# A minibinder against heme ABC exporter ATP-binding protein CcmA

The target is heme ABC exporter ATP-binding protein CcmA from Sphingomonadaceae.

Target sequence: MSALLRFDEVALHRGGRMLFEGLSFVLGAGEALHVAGPNGSGKSSLIRLAAGLLLAARGQVERSPLALADEHSALDRELPLGSALRFWGGSPDAALEALGIGHLSAIPVRLLSSGQQKKATLARVVASGAPLWLLDEPLNALDGDGLARLPAVIGAHRAGGGAVLAASHQPLPGEWRVLELHA

Starting binder sequence: SREKRSAFRPARLWIQSQKQFVKEEAEDEEEEEENLELLLKFVKPLFKKAEKREGEEFTSDDENRLVLMVFR

All structures and binding effects described here are computed estimates that only experiments could confirm.

## 1. Binder positions 38 and 53

If leucine 38 to isoleucine and arginine 53 to histidine are applied to the binder, predicted binding drops sharply. Originally, Leu38 in the binder's second helix rests against the target's Leu53, Leu54 and Leu55, while Arg53 hydrogen-bonds to the backbone of target Phe87. The mutant cannot be reliably placed on the target. Isoleucine's branching may fit the leucine patch poorly, or histidine may be too short for the hydrogen bond. The starting design remains the running best.

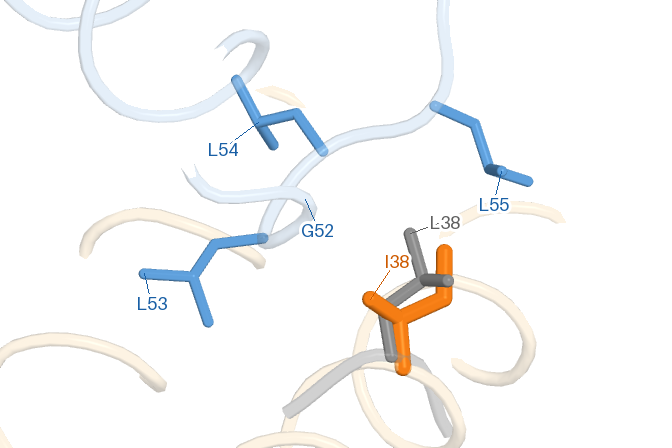
Leucine 38 to isoleucine beside target Gly52 and Leu53 to Leu55, with the old side chain gray, the new one orange and target residues blue. In every panel, a dashed line is a polar contact in that particular model; only those that persist from model to model count as bonds in the text.

## 2. Binder position 42

Carrying phenylalanine 42 to isoleucine, the binder forms a predicted interaction weaker than that of the running best. From the second helix, Phe42 spans target Ala51, Leu53 and Leu66. Isoleucine keeps Leu53 and meets Gly52 but loses Ala51 and Leu66, suggesting that this hydrophobic surface needs the ring's reach. Binder Trp14 gains contact with target Leu53, yet the mutation is dropped.

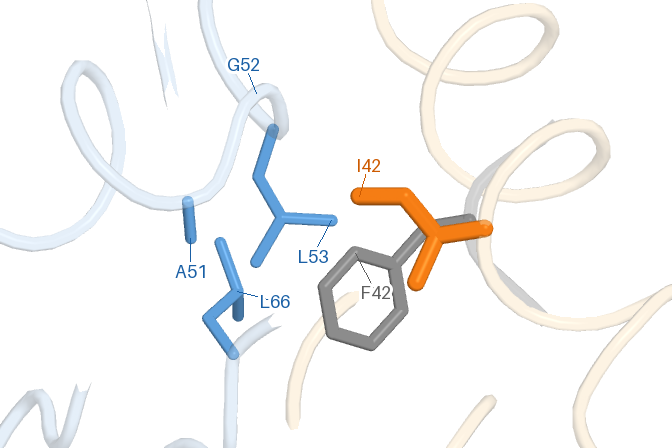
Phenylalanine 42 to isoleucine with target Ala51, Gly52, Leu53 and Leu66.

## 3. Binder position 21

For the phenylalanine 21 to lysine variant, we'd expect binding to be stronger than the running best's. Phe21, in the first helix, lies against target Ser44, Ser45 and Arg48, a polar setting for an aromatic ring. Lysine still touches Arg48 and forms salt bridges with target Asp70 and Glu71. These probably outweigh both the nearby positive charge of Arg48 and the loss of binder Glu25's polar links to target Arg14 and Ser45. This design becomes the running best.

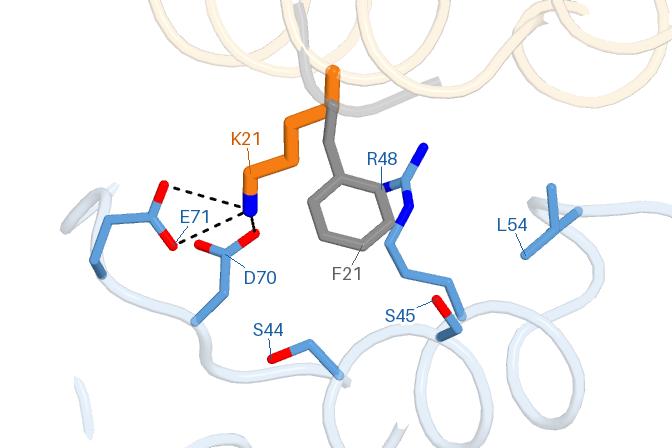
Phenylalanine 21 to lysine among target Ser44, Ser45, Arg48, Asp70 and Glu71.

## 4. Binder positions 6 and 53

If serine 6 to aspartate and arginine 53 to lysine are introduced, computed binding goes down. Neither residue at position 6 makes lasting contact with the target. Arg53 hydrogen-bonds to the target's Phe87 backbone and touches Trp88 and Gly89, whereas lysine retains only Gly89. Losing arginine's broad hydrogen-bonding group is the likelier cause, although the mutations are not separated. Neither is kept.

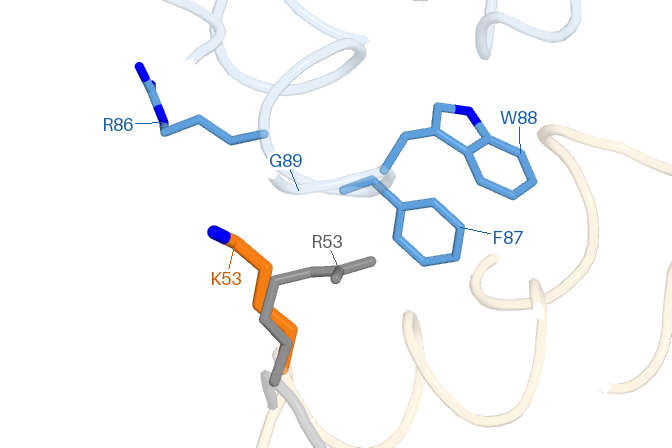
Arginine 53 to lysine beside target Arg86, Phe87, Trp88 and Gly89.

## 5. Binder positions 17 and 43

With serine 17 to glutamate and valine 43 to isoleucine, the binder's modelled interaction is stronger than that of the running best. Glu17, in the first helix, touches target His72 as serine did. In the second helix, Val43 has no persistent target contact, but the longer isoleucine reaches target Phe87. Binder Ala11 and Trp14 also gain target Phe87 and Trp88, respectively, while Trp14 leaves His72 and Ala74. Better burial of the aromatic pair may explain the gain, though neither mutation can be credited alone. Both enter the running best.

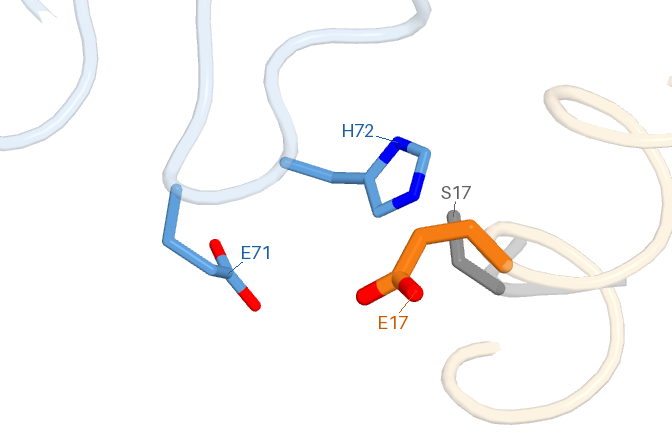
Serine 17 to glutamate near target Glu71 and His72.

## 6. Binder positions 43 and 50

For the variant with isoleucine 43 to methionine and alanine 50 to serine, we'd expect weaker binding than the running best's. Both second-helix positions touch target Phe87 before and after, but binder Ala7 loses that ring, and other contacts shift. Flexible methionine may support the ring less firmly, or serine's hydroxyl may suit its nonpolar face poorly. The pair is discarded.

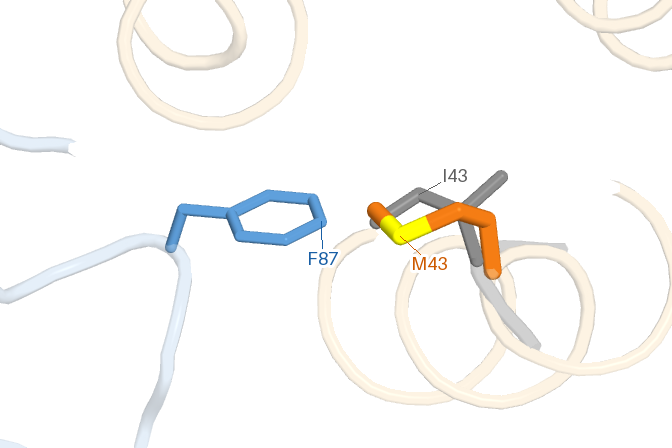
Isoleucine 43 to methionine against target Phe87.

## 7. Binder positions 10 and 46

If proline 10 to serine and leucine 46 to isoleucine are applied, predicted binding goes up. Position 10 still touches target Phe87, and position 46 still touches Phe87 and Trp88. Binder Ile43 now also reaches Trp88, and Glu25 gains a backbone hydrogen bond with target Arg14. Removing proline may relax the first helix, or isoleucine may fit the rings more closely. Both mutations are carried into the new running best.

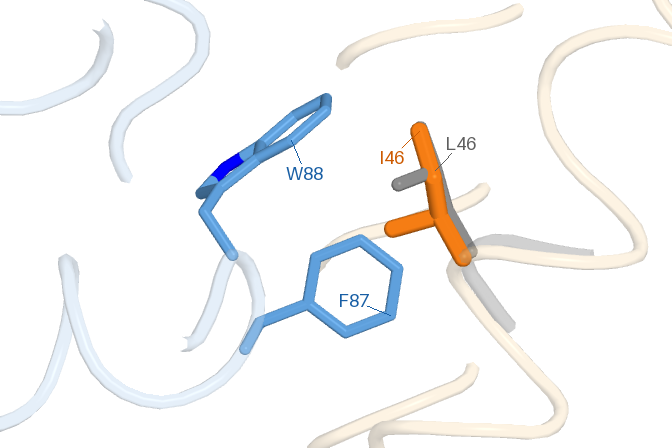
Leucine 46 to isoleucine against target Phe87 and Trp88.

## 8. Binder positions 14 and 25

Carrying tryptophan 14 to phenylalanine and glutamate 25 to aspartate, the binder forms a computed interaction that roughly matches that of the running best. Both lie in the first helix. The smaller ring keeps target Trp88 but loses Leu53. Glu25 has a salt bridge with target Arg48 and the backbone hydrogen bond with Arg14, whereas aspartate only grazes these arginines. The lost contacts appear dispensable here, but the mutations offer no gain and are not kept.

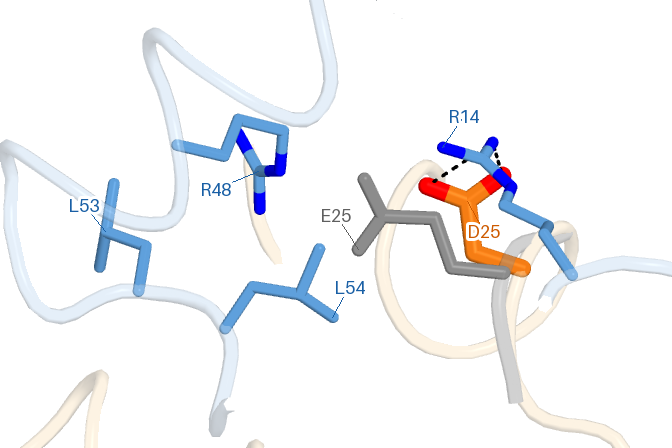
Glutamate 25 to aspartate near target Arg14, Arg48, Leu53 and Leu54.

## 9. Binder position 25

For glutamate 25 to aspartate alone, we'd expect binding on par with the running best's. The shorter side chain again gives up firm contact with target Arg14 and Arg48. These links may contribute little, perhaps because water competes for the charged groups. Glu25 stays.

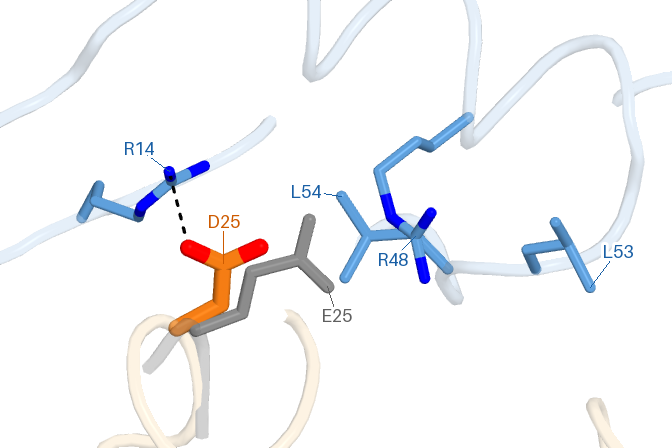
Glutamate 25 to aspartate, with target Arg14, Arg48, Leu53 and Leu54.

## 10. Binder positions 17 and 34

If glutamate 17 to glutamine and glutamate 34 to alanine are introduced, predicted binding stays essentially flat. Glutamine preserves the contact with target His72, so a charge seems unnecessary there. Ala34, in the second helix, largely gives up glutamate's contact with target Leu55. Binder Glu25 and Glu31 also lose their polar links to target Arg14 at no evident cost. The running best is unchanged.

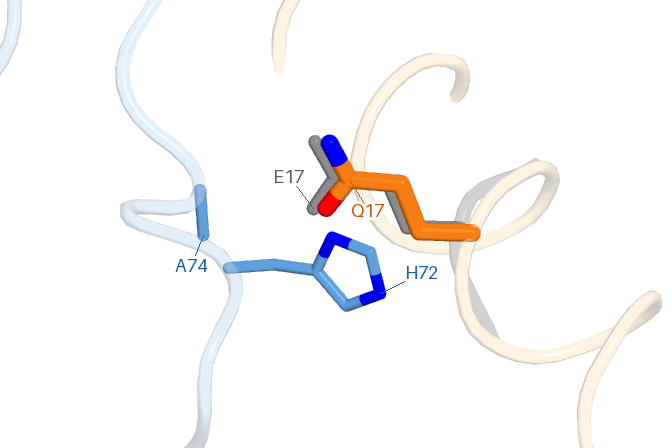
Glutamate 17 to glutamine near target His72 and Ala74.

## 11. Binder positions 38 and 54

Carrying leucine 38 to phenylalanine and glutamate 54 to arginine, the binder is predicted to interact far more weakly than the running best. Phe38 keeps leucine's contacts with target Gly52, Leu54 and Leu55 but loses Leu53. In the same helix, Arg54 forfeits glutamate's salt bridge with target Arg86 and only brushes Phe87. A ring too bulky for the leucine patch, a charge reversal near Arg86, or both could be responsible. Neither mutation is retained.

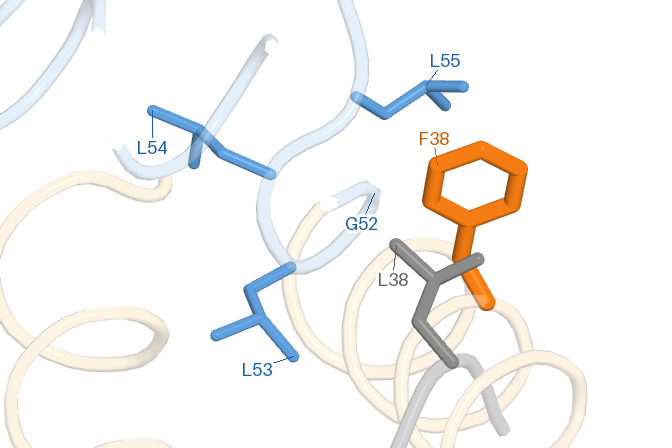
Leucine 38 to phenylalanine against target Gly52, Leu53, Leu54 and Leu55.

## 12. Binder positions 25 and 35

For the variant with glutamate 25 to aspartate and asparagine 35 to leucine, we'd expect binding similar to the running best's. Here aspartate keeps the links to target Arg14 and Arg48 and also touches Leu54. Asn35, in the second helix, only skims the target's leucine patch, while leucine settles against Leu54. The added hydrophobic contact brings no clear benefit, possibly because it lies at the patch's edge. The pair is set aside.

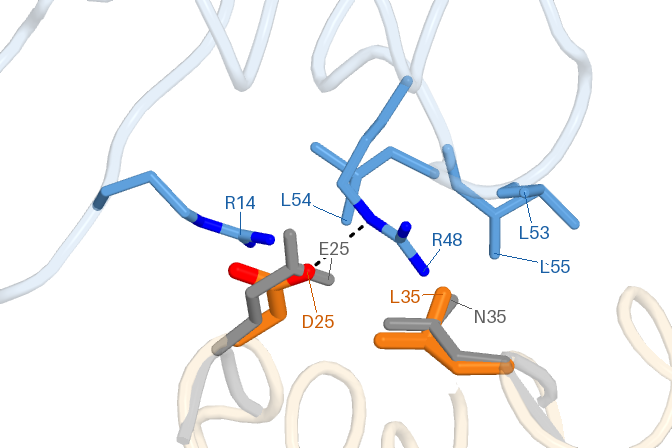
Glutamate 25 to aspartate and asparagine 35 to leucine near target Arg14, Arg48 and Leu53 to Leu55.

## 13. Binder position 46

If isoleucine 46 to phenylalanine is applied, modelled binding goes down. Both side chains touch target Phe87 and Trp88. Binder Glu25 and Glu31 lose their links to target Arg14, but design 10 tolerates the same loss, so the contacts do not explain the decline. A further ring may crowd the aromatic pair. Ile46 is retained.

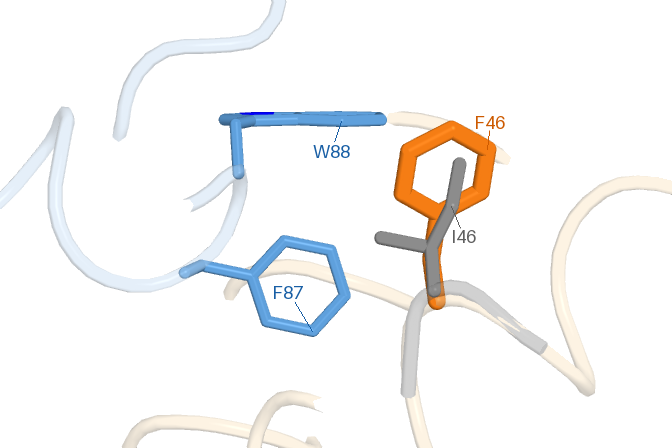
Isoleucine 46 to phenylalanine against target Phe87 and Trp88.

## 14. Binder positions 34 and 43

With glutamate 34 to tyrosine and isoleucine 43 to aspartate, the binder's predicted interaction is much weaker than that of the running best. No dependable bound arrangement emerges. Before mutation, Glu34 touches target Leu55, and Ile43 lies against target Phe87 and Trp88. Burying a carboxylate against those rings would be costly, making aspartate the stronger suspect, though tyrosine's bulk may contribute. Both are discarded.

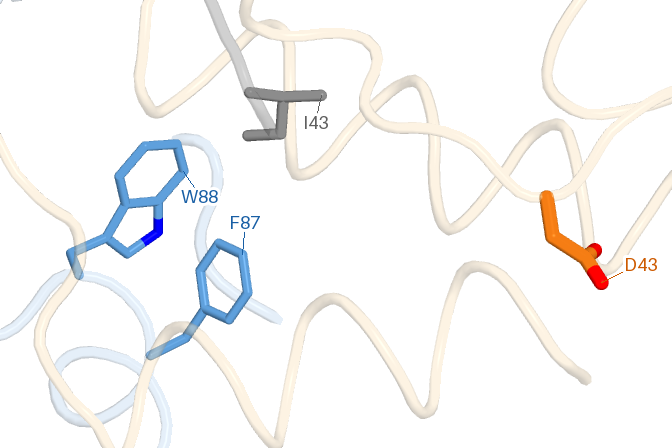
Isoleucine 43 to aspartate, overlaid on the earlier design's pose, with target Phe87 and Trp88.

## 15. Binder position 20

For the glutamine 20 to valine variant, we'd expect binding comparable to the running best's. Neither side chain at this first-helix position engages the target consistently, which probably explains the indifference. Gln20 stays.

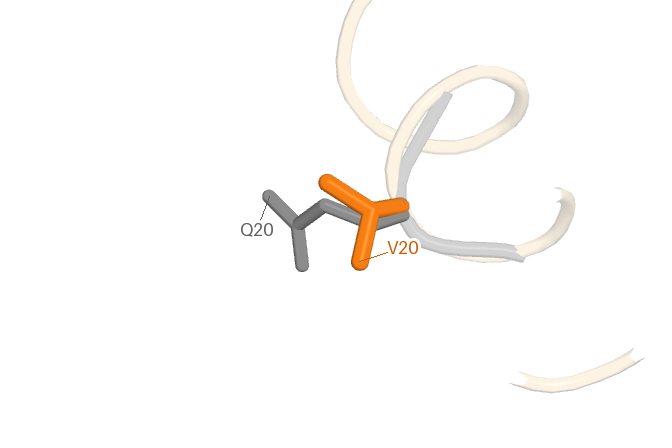
Glutamine 20 to valine, with no target residue close enough to be drawn.

## 16. Binder positions 21 and 39

If lysine 21 to phenylalanine and leucine 39 to aspartate are introduced, predicted binding falls steeply. The complex is too uncertain for contacts to be assigned. Phenylalanine cannot make lysine's salt bridges with target Asp70 and Glu71, but the starting design accommodates it, so the reversal may not be the whole cause. Leu39 only lightly touches target Leu53, yet a charge there could disturb the hydrophobic patch or the binder's own second helix. Neither mutation is kept.

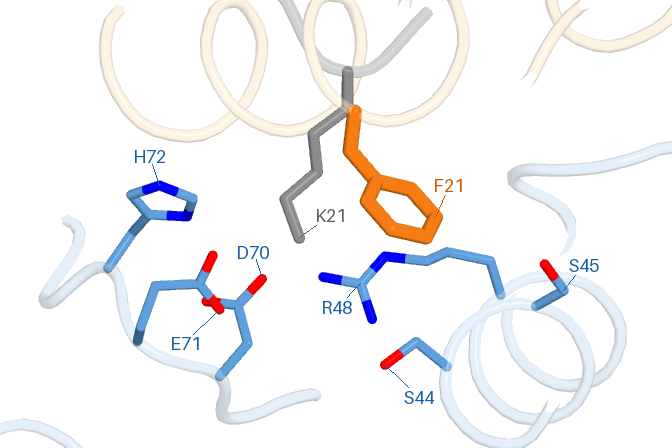
Lysine 21 to phenylalanine among target Ser44, Ser45, Arg48, Asp70, Glu71 and His72.

## 17. Binder position 7

Carrying alanine 7 to asparagine, the binder forms a computed interaction about equal to that of the running best. Both residues touch target Phe87 from the start of the first helix, where there seems to be room for a small polar group. Ala7 is retained.

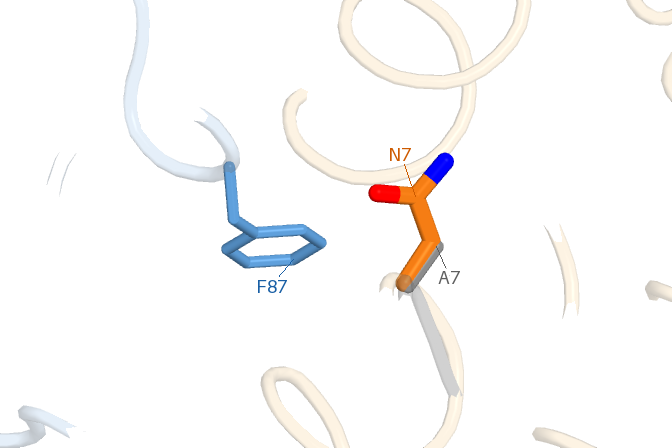
Alanine 7 to asparagine beside target Phe87.

## The final design and the target's preferences

The overall best is design 7, which carries proline 10 to serine, serine 17 to glutamate, phenylalanine 21 to lysine, valine 43 to isoleucine and leucine 46 to isoleucine. Its interface is confidently modelled, and its predicted binding is far stronger than the starting design's.

Final binder sequence: SREKRSAFRSARLWIQEQKQKVKEEAEDEEEEEENLELLLKFIKPIFKKAEKREGEEFTSDDENRLVLMVFR

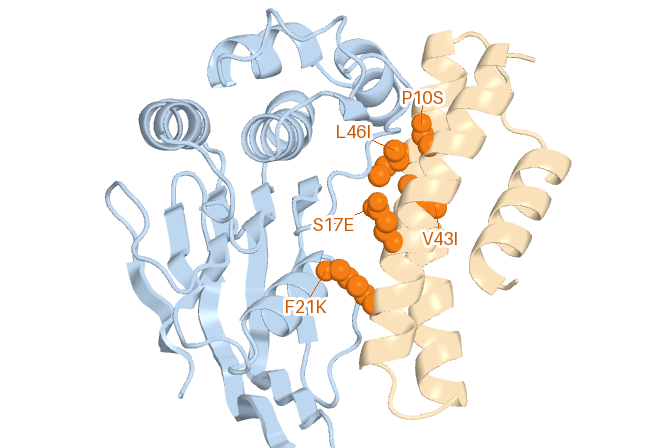
The whole final complex, with the target pale blue, the binder pale orange and side chains that differ from the start as orange spheres.

The predictions favor a binder that covers two hydrophobic regions with closely fitted side chains. At target Phe87 and Trp88, they favor isoleucine at binder positions 43 and 46, alongside Phe47 and Ala50. At the target's Leu53 to Leu55 and Leu66, they favor Leu38 and the long aromatic reach of Phe42.

Among polar contacts, the clearest preference is for lysine at binder position 21, facing target Asp70 and Glu71. Binder Arg53, bonded to the target's backbone at Arg86 and Phe87, and binder Glu54, paired with Arg86, also appear worth keeping, though both are changed only in double mutants. Binder positions 7, 14, 17, 20, 25, 34 and 35 tolerate some substitution without predicted gain.

The predictions disfavor isoleucine at binder position 42 and phenylalanine at 46. Less certainly, because the evidence comes from paired mutations, they argue against reshaping Leu38, reversing the charge at 54, or placing aspartate beside the hydrophobic regions at 39 or 43.